# Mutating a nanobody against a winged helix-turn-helix protein

The target is a winged helix-turn-helix domain-containing protein from Gammaproteobacteria, or possibly one domain of it: MYSKMINKSMCVSFDLQTGIVEYKVSNGNLMCSRLGKKDKDVLNFLIRNVGRLISKEEILENVWSNRIVCDNTVAVSLSNIRKFLKKADEDCSCLTNVSGSGYIFNPAKSGFRLEKEKHVDDIYV

The starting binder is a 124-residue nanobody: QVQLVESGGGLVQAGGSLRLSCAASRYTLSRAPSAWFRRAPGKEREFVAAIFAFSGLTYYADSVKGRFTISRDHAKNTVSLQMNSLRPEDTAVYYCAILAFSDDYDDDEPKIYWGQGTRVTVSA

Backbone model:
């Protein structure tokens, strides 16, 4: 399970457990924002499926559990996520819309690295 | 309700060093990015250094790069600024800050919390 998604050179960091995003703005000031719960869940779903073409329907089923939602719910959620991905890469190359088919997430294309959470059992003296 | 208390300011000769410390109460610093800002007399507050909560990434204003180091101690719940090779133009009140989500009204908007400031005077 991944806990962090980090672009060191652009100073952008996602805490995948809380949805908090830390980033530097152009004047050097420190900023942070929080992804909504559903947006965090969408991002984590994309991370579990890096490189796979994921349909809108797969996102709805996994995150909204077959609830009736607005037609543009997934698109709005992805737009919210893109706002922060663009802090590292204005073109947002990591999140590709494949028209009519779905989305592909490749964090490395925007300079992001994924870090796994350390398990207690993984810590030895 | 978050409280930040700076210490370590004082008078120092040019070329000298000081270490500022900021202790947080009612908030765990590892949950939010921390920063140091400064305000010289008659000037606007300016950014000095920051450390991210989760990644531990640091960054600095160009004017202090190579001379100042931000660090934090999770056990003591403190963030520190080691200031070396001090110059008269570093004279300012230094403020500790964190950018944290409040428990109050605004779940989705972070607030900046400031310490009271600690005065640093660098004499020629």
């Amino acid at each position: 399970m991944y806990s962090k998604m980090i672009n060191k050179s652009m100073c952008v960091s996602f805490d995948l457990q809380t949805g908090i995003v830390e980033y530097k703005v152009s004047n050097g000031n420190l900023m942070c924002s929080r992804l909504g719960k559903k947006d965090k869940d969408v991002l984590n779903f994309l991370i579990r499926n890096v490189g796979r073409l994921i349909s809108k329907e797969e996102i709805l089923e996994n995150v909204w559990s077959n609830r009736i939602v607005c037609d543009n719910t997934v698109a709005v959620s992805l737009s919210n996520i893109r706002k922060f991905l663009k802090k590292a890469d204005e073109d947002c190359s990591c999140l590709t819309n494949v028209s009519g088919s779905g989305y592909i997430f490749n964090p490395a294309k925007s300079g992001f690295r994924l870090e796994k959470e350390k398990h207690v059992d993984d810590i030895y003296v | 309700q978050v409280q930040l208390v700076e210490s370590g300011g004082g008078l120092v000769q040019a070329g000298g060093s000081l270490r500022l410390s900021c202790a947080a109460s009612r908030y765990t610093l590892s949950r939010a990015p921390s920063a140091w800002f400064r305000r010289a007399p008659g000037k606007e507050r300016e950014f000095v250094a920051a450390i991210f909560a989760f990644s531990g990434l640091t960054y600095y204003a160009d004017s202090v790069k190579g001379r100042f180091t931000i660090s934090r101690d999770h056990a003591k719940n403190t963030v520190s600024l080691q200031m070396n090779s001090l110059r008269p133009e570093d004279t300012a009140v230094y403020y500790c800050a964190i950018l944290a989500f409040s428990d109050d009204y605004d779940d989705d908007e972070p607030k900046i919390y400031w310490g009271q400031g600690t005065r640093v005077t660098v004499s020629a």

The site lies mostly on target strands and mixes nonpolar side chains (Ile6, Cys11, Ile20, Leu30, Cys32) with charged ones (Glu22, Lys24, Arg34). All three nanobody binding loops, CDR1 to CDR3, reach it. Numbering runs sequentially along each chain, with no antibody scheme.

Every structure and binding outcome here comes from computation, not measurement. Each variant is built from and compared with the parent, the best design so far.

1. Does mutating phenylalanine 101 to arginine, aspartate 107 to tyrosine and aspartate 108 to asparagine tighten predicted binding? In CDR3, Phe101 rests against target Ile20, Cys32, Ser33 and Arg34. Asp107 makes a backbone hydrogen bond to that arginine, which Asp108 grazes. No, predicted binding is far weaker. The variant cannot be placed reliably, perhaps because it loses a ring and adds positive charge near target Arg34.

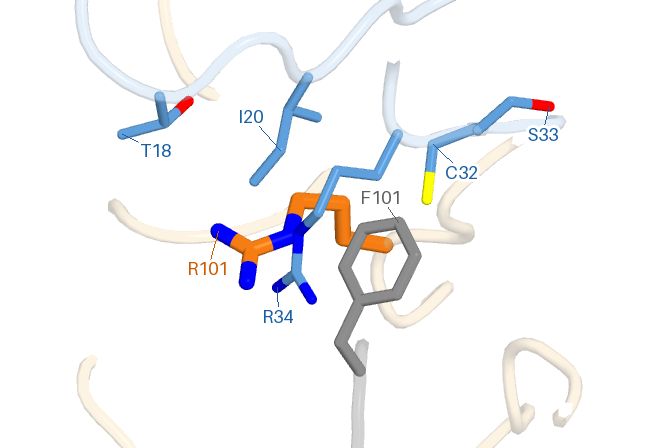
Phenylalanine 101 (gray) to arginine (orange), overlaid on the parent's pose, with target Ile20, Cys32 and Arg34 in blue. In every panel, a dashed line is a polar contact in that particular model; the description keeps to bonds found in a majority of the models.

2. How do proline 33 to asparagine, tyrosine 59 to aspartate and phenylalanine 101 to tyrosine change computed affinity? Pro33 in CDR1 touches target Glu22 and Leu30, Tyr59 in CDR2 hydrogen-bonds to the target backbone at Gly28, Asn29 and Leu30, and Phe101 covers target Ile20. They are predicted to lower it sharply. No convincing complex emerges, and with all three loops altered, the cause is unclear.

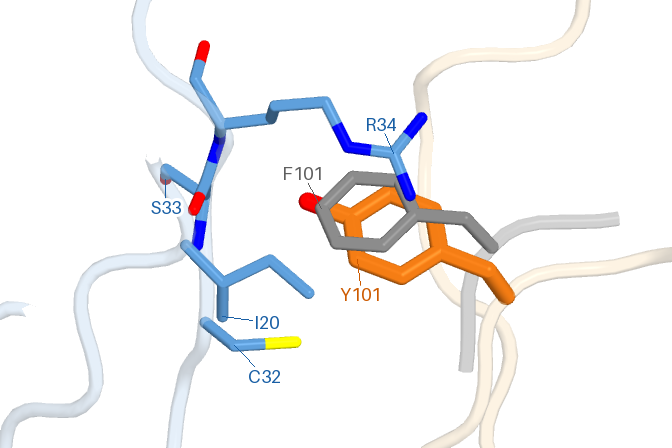
Phenylalanine 101 to tyrosine, beside target Ile20, Cys32, Ser33 and Arg34.

3. Is weaker binding predicted for arginine 31 to leucine, phenylalanine 52 to arginine and leucine 99 to aspartate? Arg31 has no lasting contact, Phe52 meets target Cys11, Ser13, Glu22, Tyr23 and Leu30, and Leu99 meets target Met31 and Cys32. Yes, much weaker binding is expected. The pose becomes uncertain, plausibly because flexible arginine cannot reproduce the ring's broad packing.

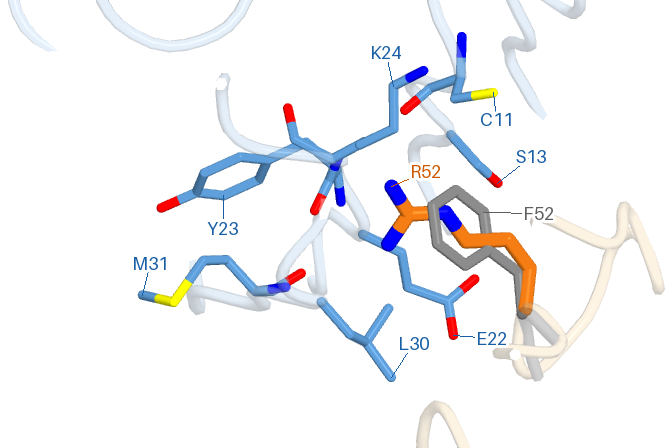
Phenylalanine 52 to arginine, overlaid on the parent's pose near target Cys11, Glu22 and Leu30.

4. What do serine 55 to valine and tyrosine 59 to methionine do to the bound state? Ser55 touches target Ile6, while Tyr59 leans on target Lys24 and bonds to the nearby backbone. The modelled complex is destabilised. Val55 reaches target Lys4, Ile6 and Ser13, and Met59 touches target Lys24 and Leu30. The added packing probably cannot repay tyrosine's lost hydrogen bonds.

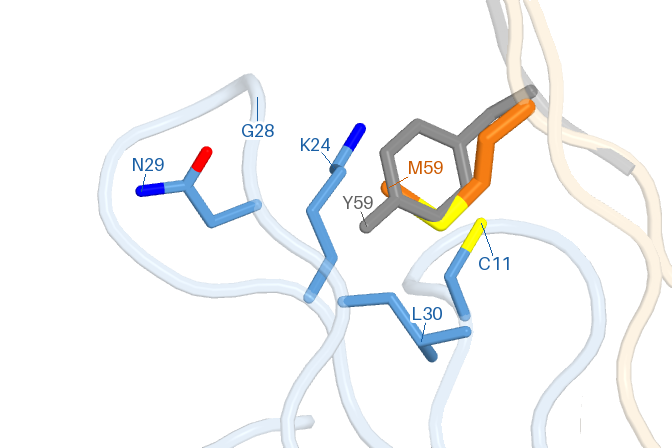
Tyrosine 59 to methionine, with target Lys24, Gly28, Asn29 and Leu30.

5. Do leucine 57 to isoleucine and aspartate 108 to serine reduce modelled binding? Leu57 in CDR2 lies against target Ile6 and Lys8, and Asp108 only brushes target Arg34. No, predicted binding increases, and this variant becomes the parent. Ile57 contacts target Lys8 and Cys11, while Ser108 has no regular partner. Isoleucine's branching may fit this surface better, though either mutation could be responsible.

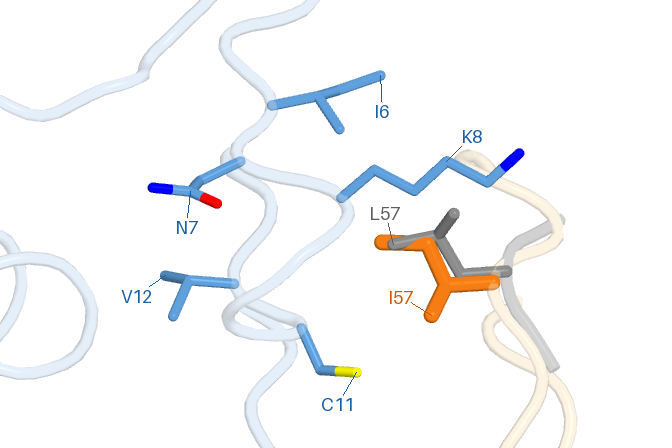
Leucine 57 to isoleucine, with target Ile6, Lys8 and Cys11.

6. Is a variant with phenylalanine 52 to glycine and phenylalanine 101 to tyrosine expected to bind more tightly? The first ring sits against target Cys11, Glu22, Tyr23 and Leu30, the second against target Ile20 and Cys32 through Arg34. No, it is predicted to bind far less tightly, with no dependable pose. Glycine likely leaves a gap, and tyrosine's hydroxyl may add a cost.

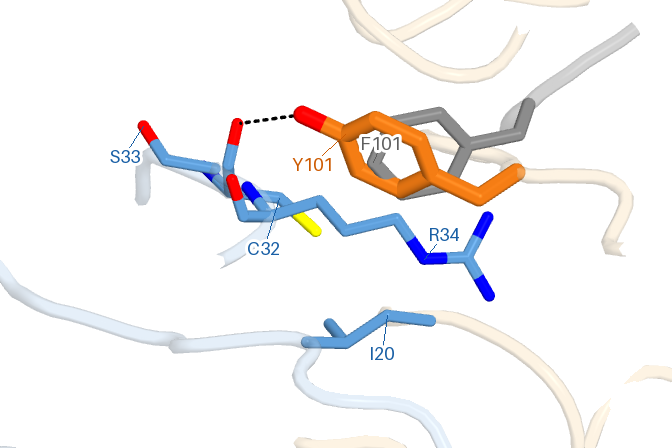
Phenylalanine 101 to tyrosine, near target Ile20, Cys32 and Arg34.

7. How does computed affinity respond to tyrosine 59 to histidine, aspartate 104 to lysine and aspartate 107 to glutamine? Tyr59 bonds to the target backbone from Gly28 to Leu30, and both aspartates skim target Arg34. Predicted affinity falls. Gln107 still skims that arginine, while Lys104 has no stable contact. His59 touches target Lys24 and Gly28 but loses the hydrogen bonds, probably because it is too short.

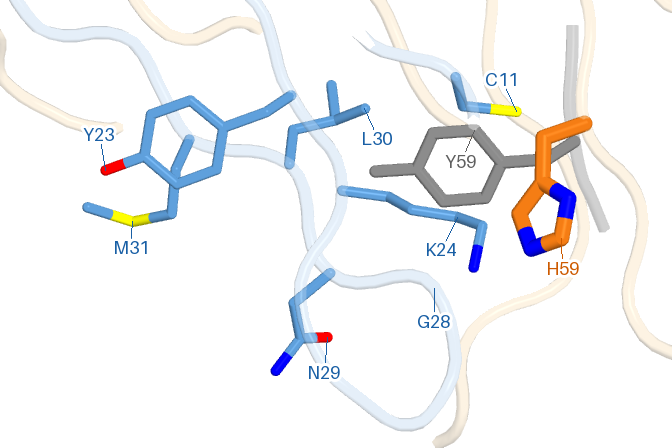
Tyrosine 59 to histidine, with target Lys24, Gly28, Asn29 and Leu30.

8. Is poorer binding predicted for aspartate 107 to asparagine and proline 110 to glycine? Asp107 grazes target Arg34, and Pro110 rests on target Cys32. No, better binding is expected, and both mutations pass into the parent. Asn107 remains marginal, but backbone-to-backbone hydrogen bonds now join Gly110 to target Cys32 and Ser108 to target Arg34, although Tyr59 loses its packing against target Gly28. Glycine offers flexibility and the backbone NH that proline lacks, which may let CDR3 pair with the target strand.

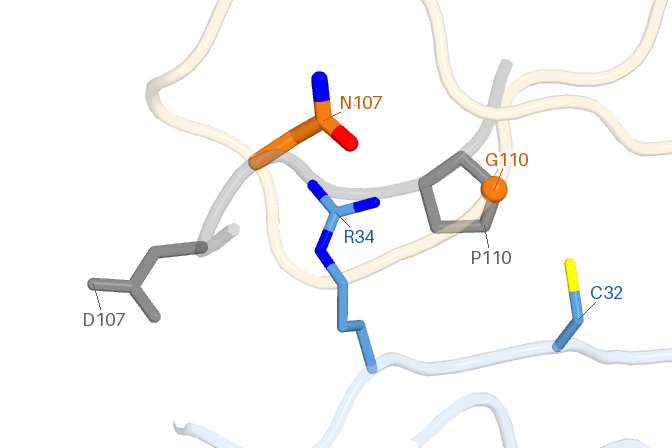
Aspartate 107 to asparagine and proline 110 to glycine, with the old binder overlaid on the new pose beside target Cys32 and Arg34.

9. How is the bound state affected by alanine 53 to leucine, isoleucine 57 to glutamine and tyrosine 59 to glutamine? Ala53 has a backbone hydrogen bond to target Glu22, Ile57 touches target Ile6, Lys8 and Cys11, and Tyr59 holds the target backbone around Asn29. The computed complex is strongly destabilised and its arrangement uncertain. The glutamines may sacrifice CDR2 packing, or leucine may crowd the interface.

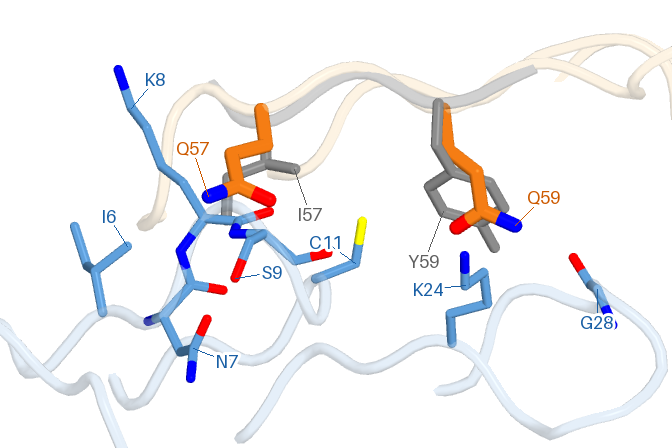
Tyrosine 59 and isoleucine 57 each to glutamine, overlaid on the parent's pose near target Ile6, Cys11 and Lys24.

10. Are isoleucine 57 to proline and leucine 99 to isoleucine expected to weaken binding? Ile57 meets target Ile6, Lys8 and Cys11, while Leu99 meets target Leu30, Met31 and Cys32. Yes, predicted binding drops steeply, leaving no trustworthy contacts to inspect. Proline may distort the CDR2 backbone, though the other mutation could contribute.

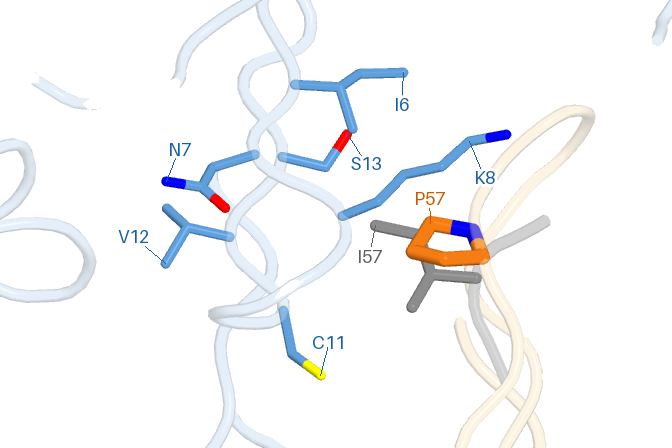
Isoleucine 57 to proline, with target Ile6, Lys8 and Cys11.

11. Is modelled binding tighter with serine 55 to valine and phenylalanine 101 to aspartate? Ser55 touches target Ile6 and hydrogen-bonds to target Ser13, while Phe101 covers the target patch around Ile20 and Cys32. No, it is predicted to be much looser, with no settled pose. A small, charged aspartate is probably a poor cover for that partly nonpolar patch.

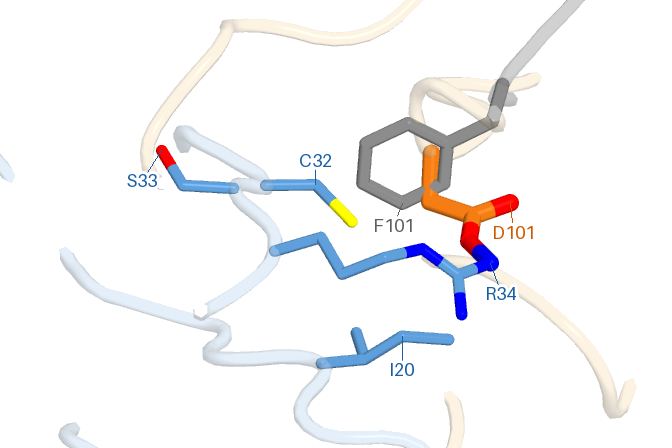
Phenylalanine 101 to aspartate, with target Ile20, Cys32 and Arg34.

12. How do proline 33 to tyrosine and phenylalanine 54 to alanine alter predicted affinity? Pro33 nestles against target Glu22, Leu30 and Cys32, and Phe54 spreads across target Ser13, Phe14, Asp15, Ile20 and Glu22. Computed affinity falls a long way, and the binder's position is unresolved. Tyrosine may be too bulky for proline's place, while alanine removes a broad contact surface.

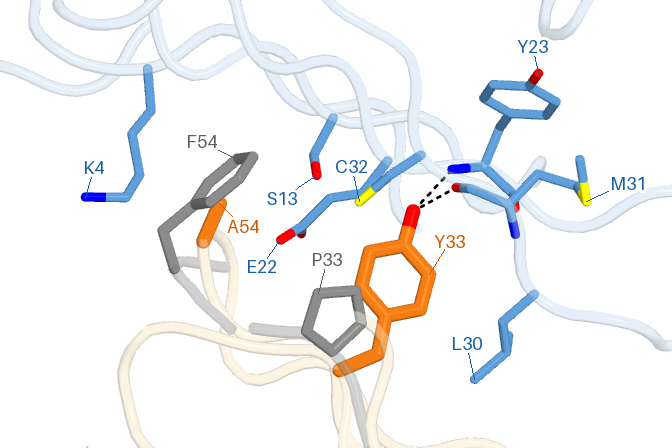
Phenylalanine 54 to alanine and proline 33 to tyrosine, with target Ser13, Glu22 and Leu30.

13. Is weaker binding expected after isoleucine 57 to tryptophan, phenylalanine 101 to lysine and glutamate 109 to tryptophan? Ile57 sits by target Cys11, Phe101 sits by target Ile20, and Glu109 lightly brushes target Tyr23 and Met31 through Ser33. Yes, far weaker binding is predicted, without a credible pose. Crowding by the tryptophans and loss of the phenyl ring are both plausible causes.

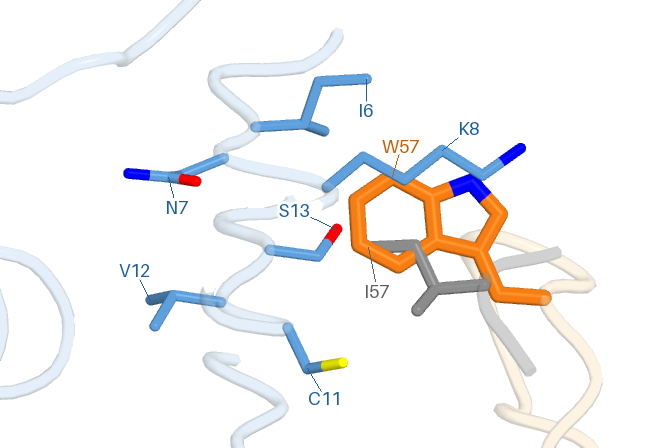
Isoleucine 57 to tryptophan, with target Ile6, Lys8 and Cys11.

14. What happens to the bound state with proline 33 to histidine and phenylalanine 101 to aspartate? Both original residues touch target Cys32, with Pro33 also on target Leu30 and Phe101 on target Ile20. The modelled complex is greatly destabilised and has no clear geometry. Burying polar groups here probably costs more in lost hydration than it returns.

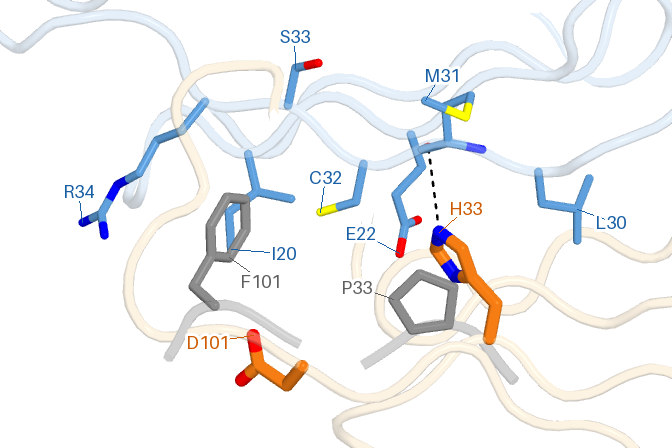
Proline 33 to histidine and phenylalanine 101 to aspartate, with target Ile20, Leu30 and Cys32.

15. Do phenylalanine 52 to arginine and leucine 99 to aspartate reduce computed binding? Phe52 contacts target Cys11, Ser13, Glu22, Tyr23 and Leu30, and Leu99 lies along target Leu30 to Cys32. Yes, the predicted reduction is large, and no reliable complex forms. This echoes variant 3 without the position 31 mutation, suggesting that these two charges together cannot replace the original packing.

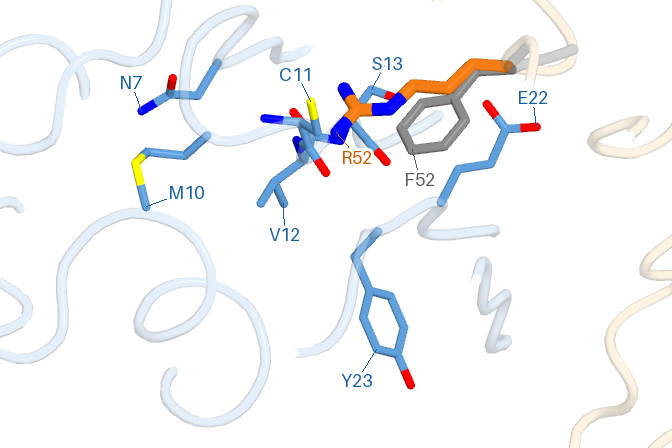
Phenylalanine 52 to arginine, overlaid on the parent's pose near target Cys11, Ser13 and Glu22.

16. Does combining glycine 56 to aspartate, leucine 99 to lysine and isoleucine 112 to serine give tighter modelled binding? Only Leu99 consistently touches the target, at Leu30, Met31 and Cys32. Yes, predicted binding is tighter, and all three mutations are kept. Lys99 touches target Leu30, perhaps through its hydrocarbon stem, while Asp56 and Ser112 make no lasting contact. Binder Phe47 and Tyr59 regain packing against target Gly28, and Phe52 loses target Leu30. These shifts do not clearly explain the gain.

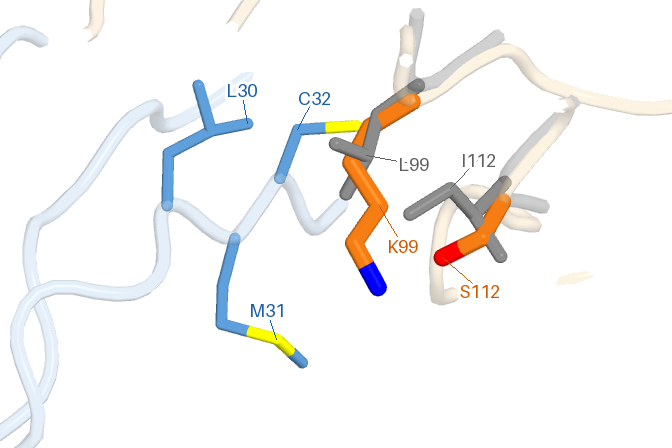
Leucine 99 to lysine and isoleucine 112 to serine, with target Leu30, Met31 and Cys32.

Variant 16 is the best design overall, carrying Asp56, Ile57, Lys99, Asn107, Ser108, Gly110 and Ser112. It is predicted to bind far better than the start, with moderate confidence in its modelled interface.

Its sequence is: QVQLVESGGGLVQAGGSLRLSCAASRYTLSRAPSAWFRRAPGKEREFVAAIFAFSDITYYADSVKGRFTISRDHAKNTVSLQMNSLRPEDTAVYYCAIKAFSDDYDNSEGKSYWGQGTRVTVSA

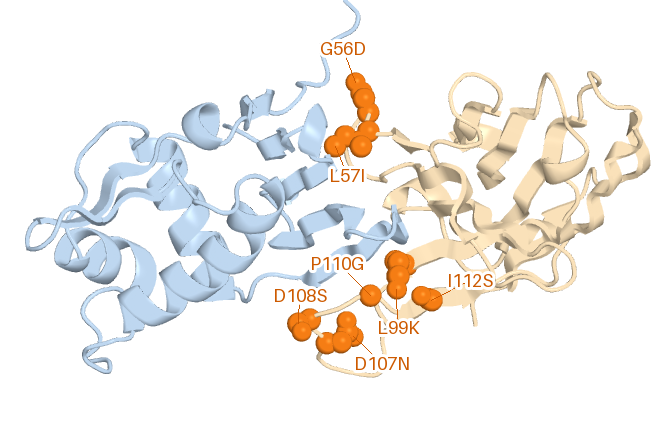
The final complex, with the target pale blue, the binder pale orange and side chains that differ from the start as orange spheres.

What does this target want from a binder? No mutation was tried alone, so each preference is an inference. The predictions favor phenylalanines at binder positions 52, 54 and 101, covering the target strands around Cys11, Glu22, Ile20 and Cys32. They also favor a compact proline at 33, isoleucine at 57, and tyrosine at 59 to hydrogen-bond with the target backbone from Gly28 to Leu30. In CDR3, Ser108 and Gly110 supply backbone pairing with target Arg34 and Cys32.

The predictions disfavor replacing those aromatic rings, putting polar or bulky residues at 33, or using glutamine, proline or tryptophan at 57. Position 99 is less settled: aspartate and isoleucine appear only in variants predicted to bind much more weakly, yet lysine is accommodated beside target Leu30.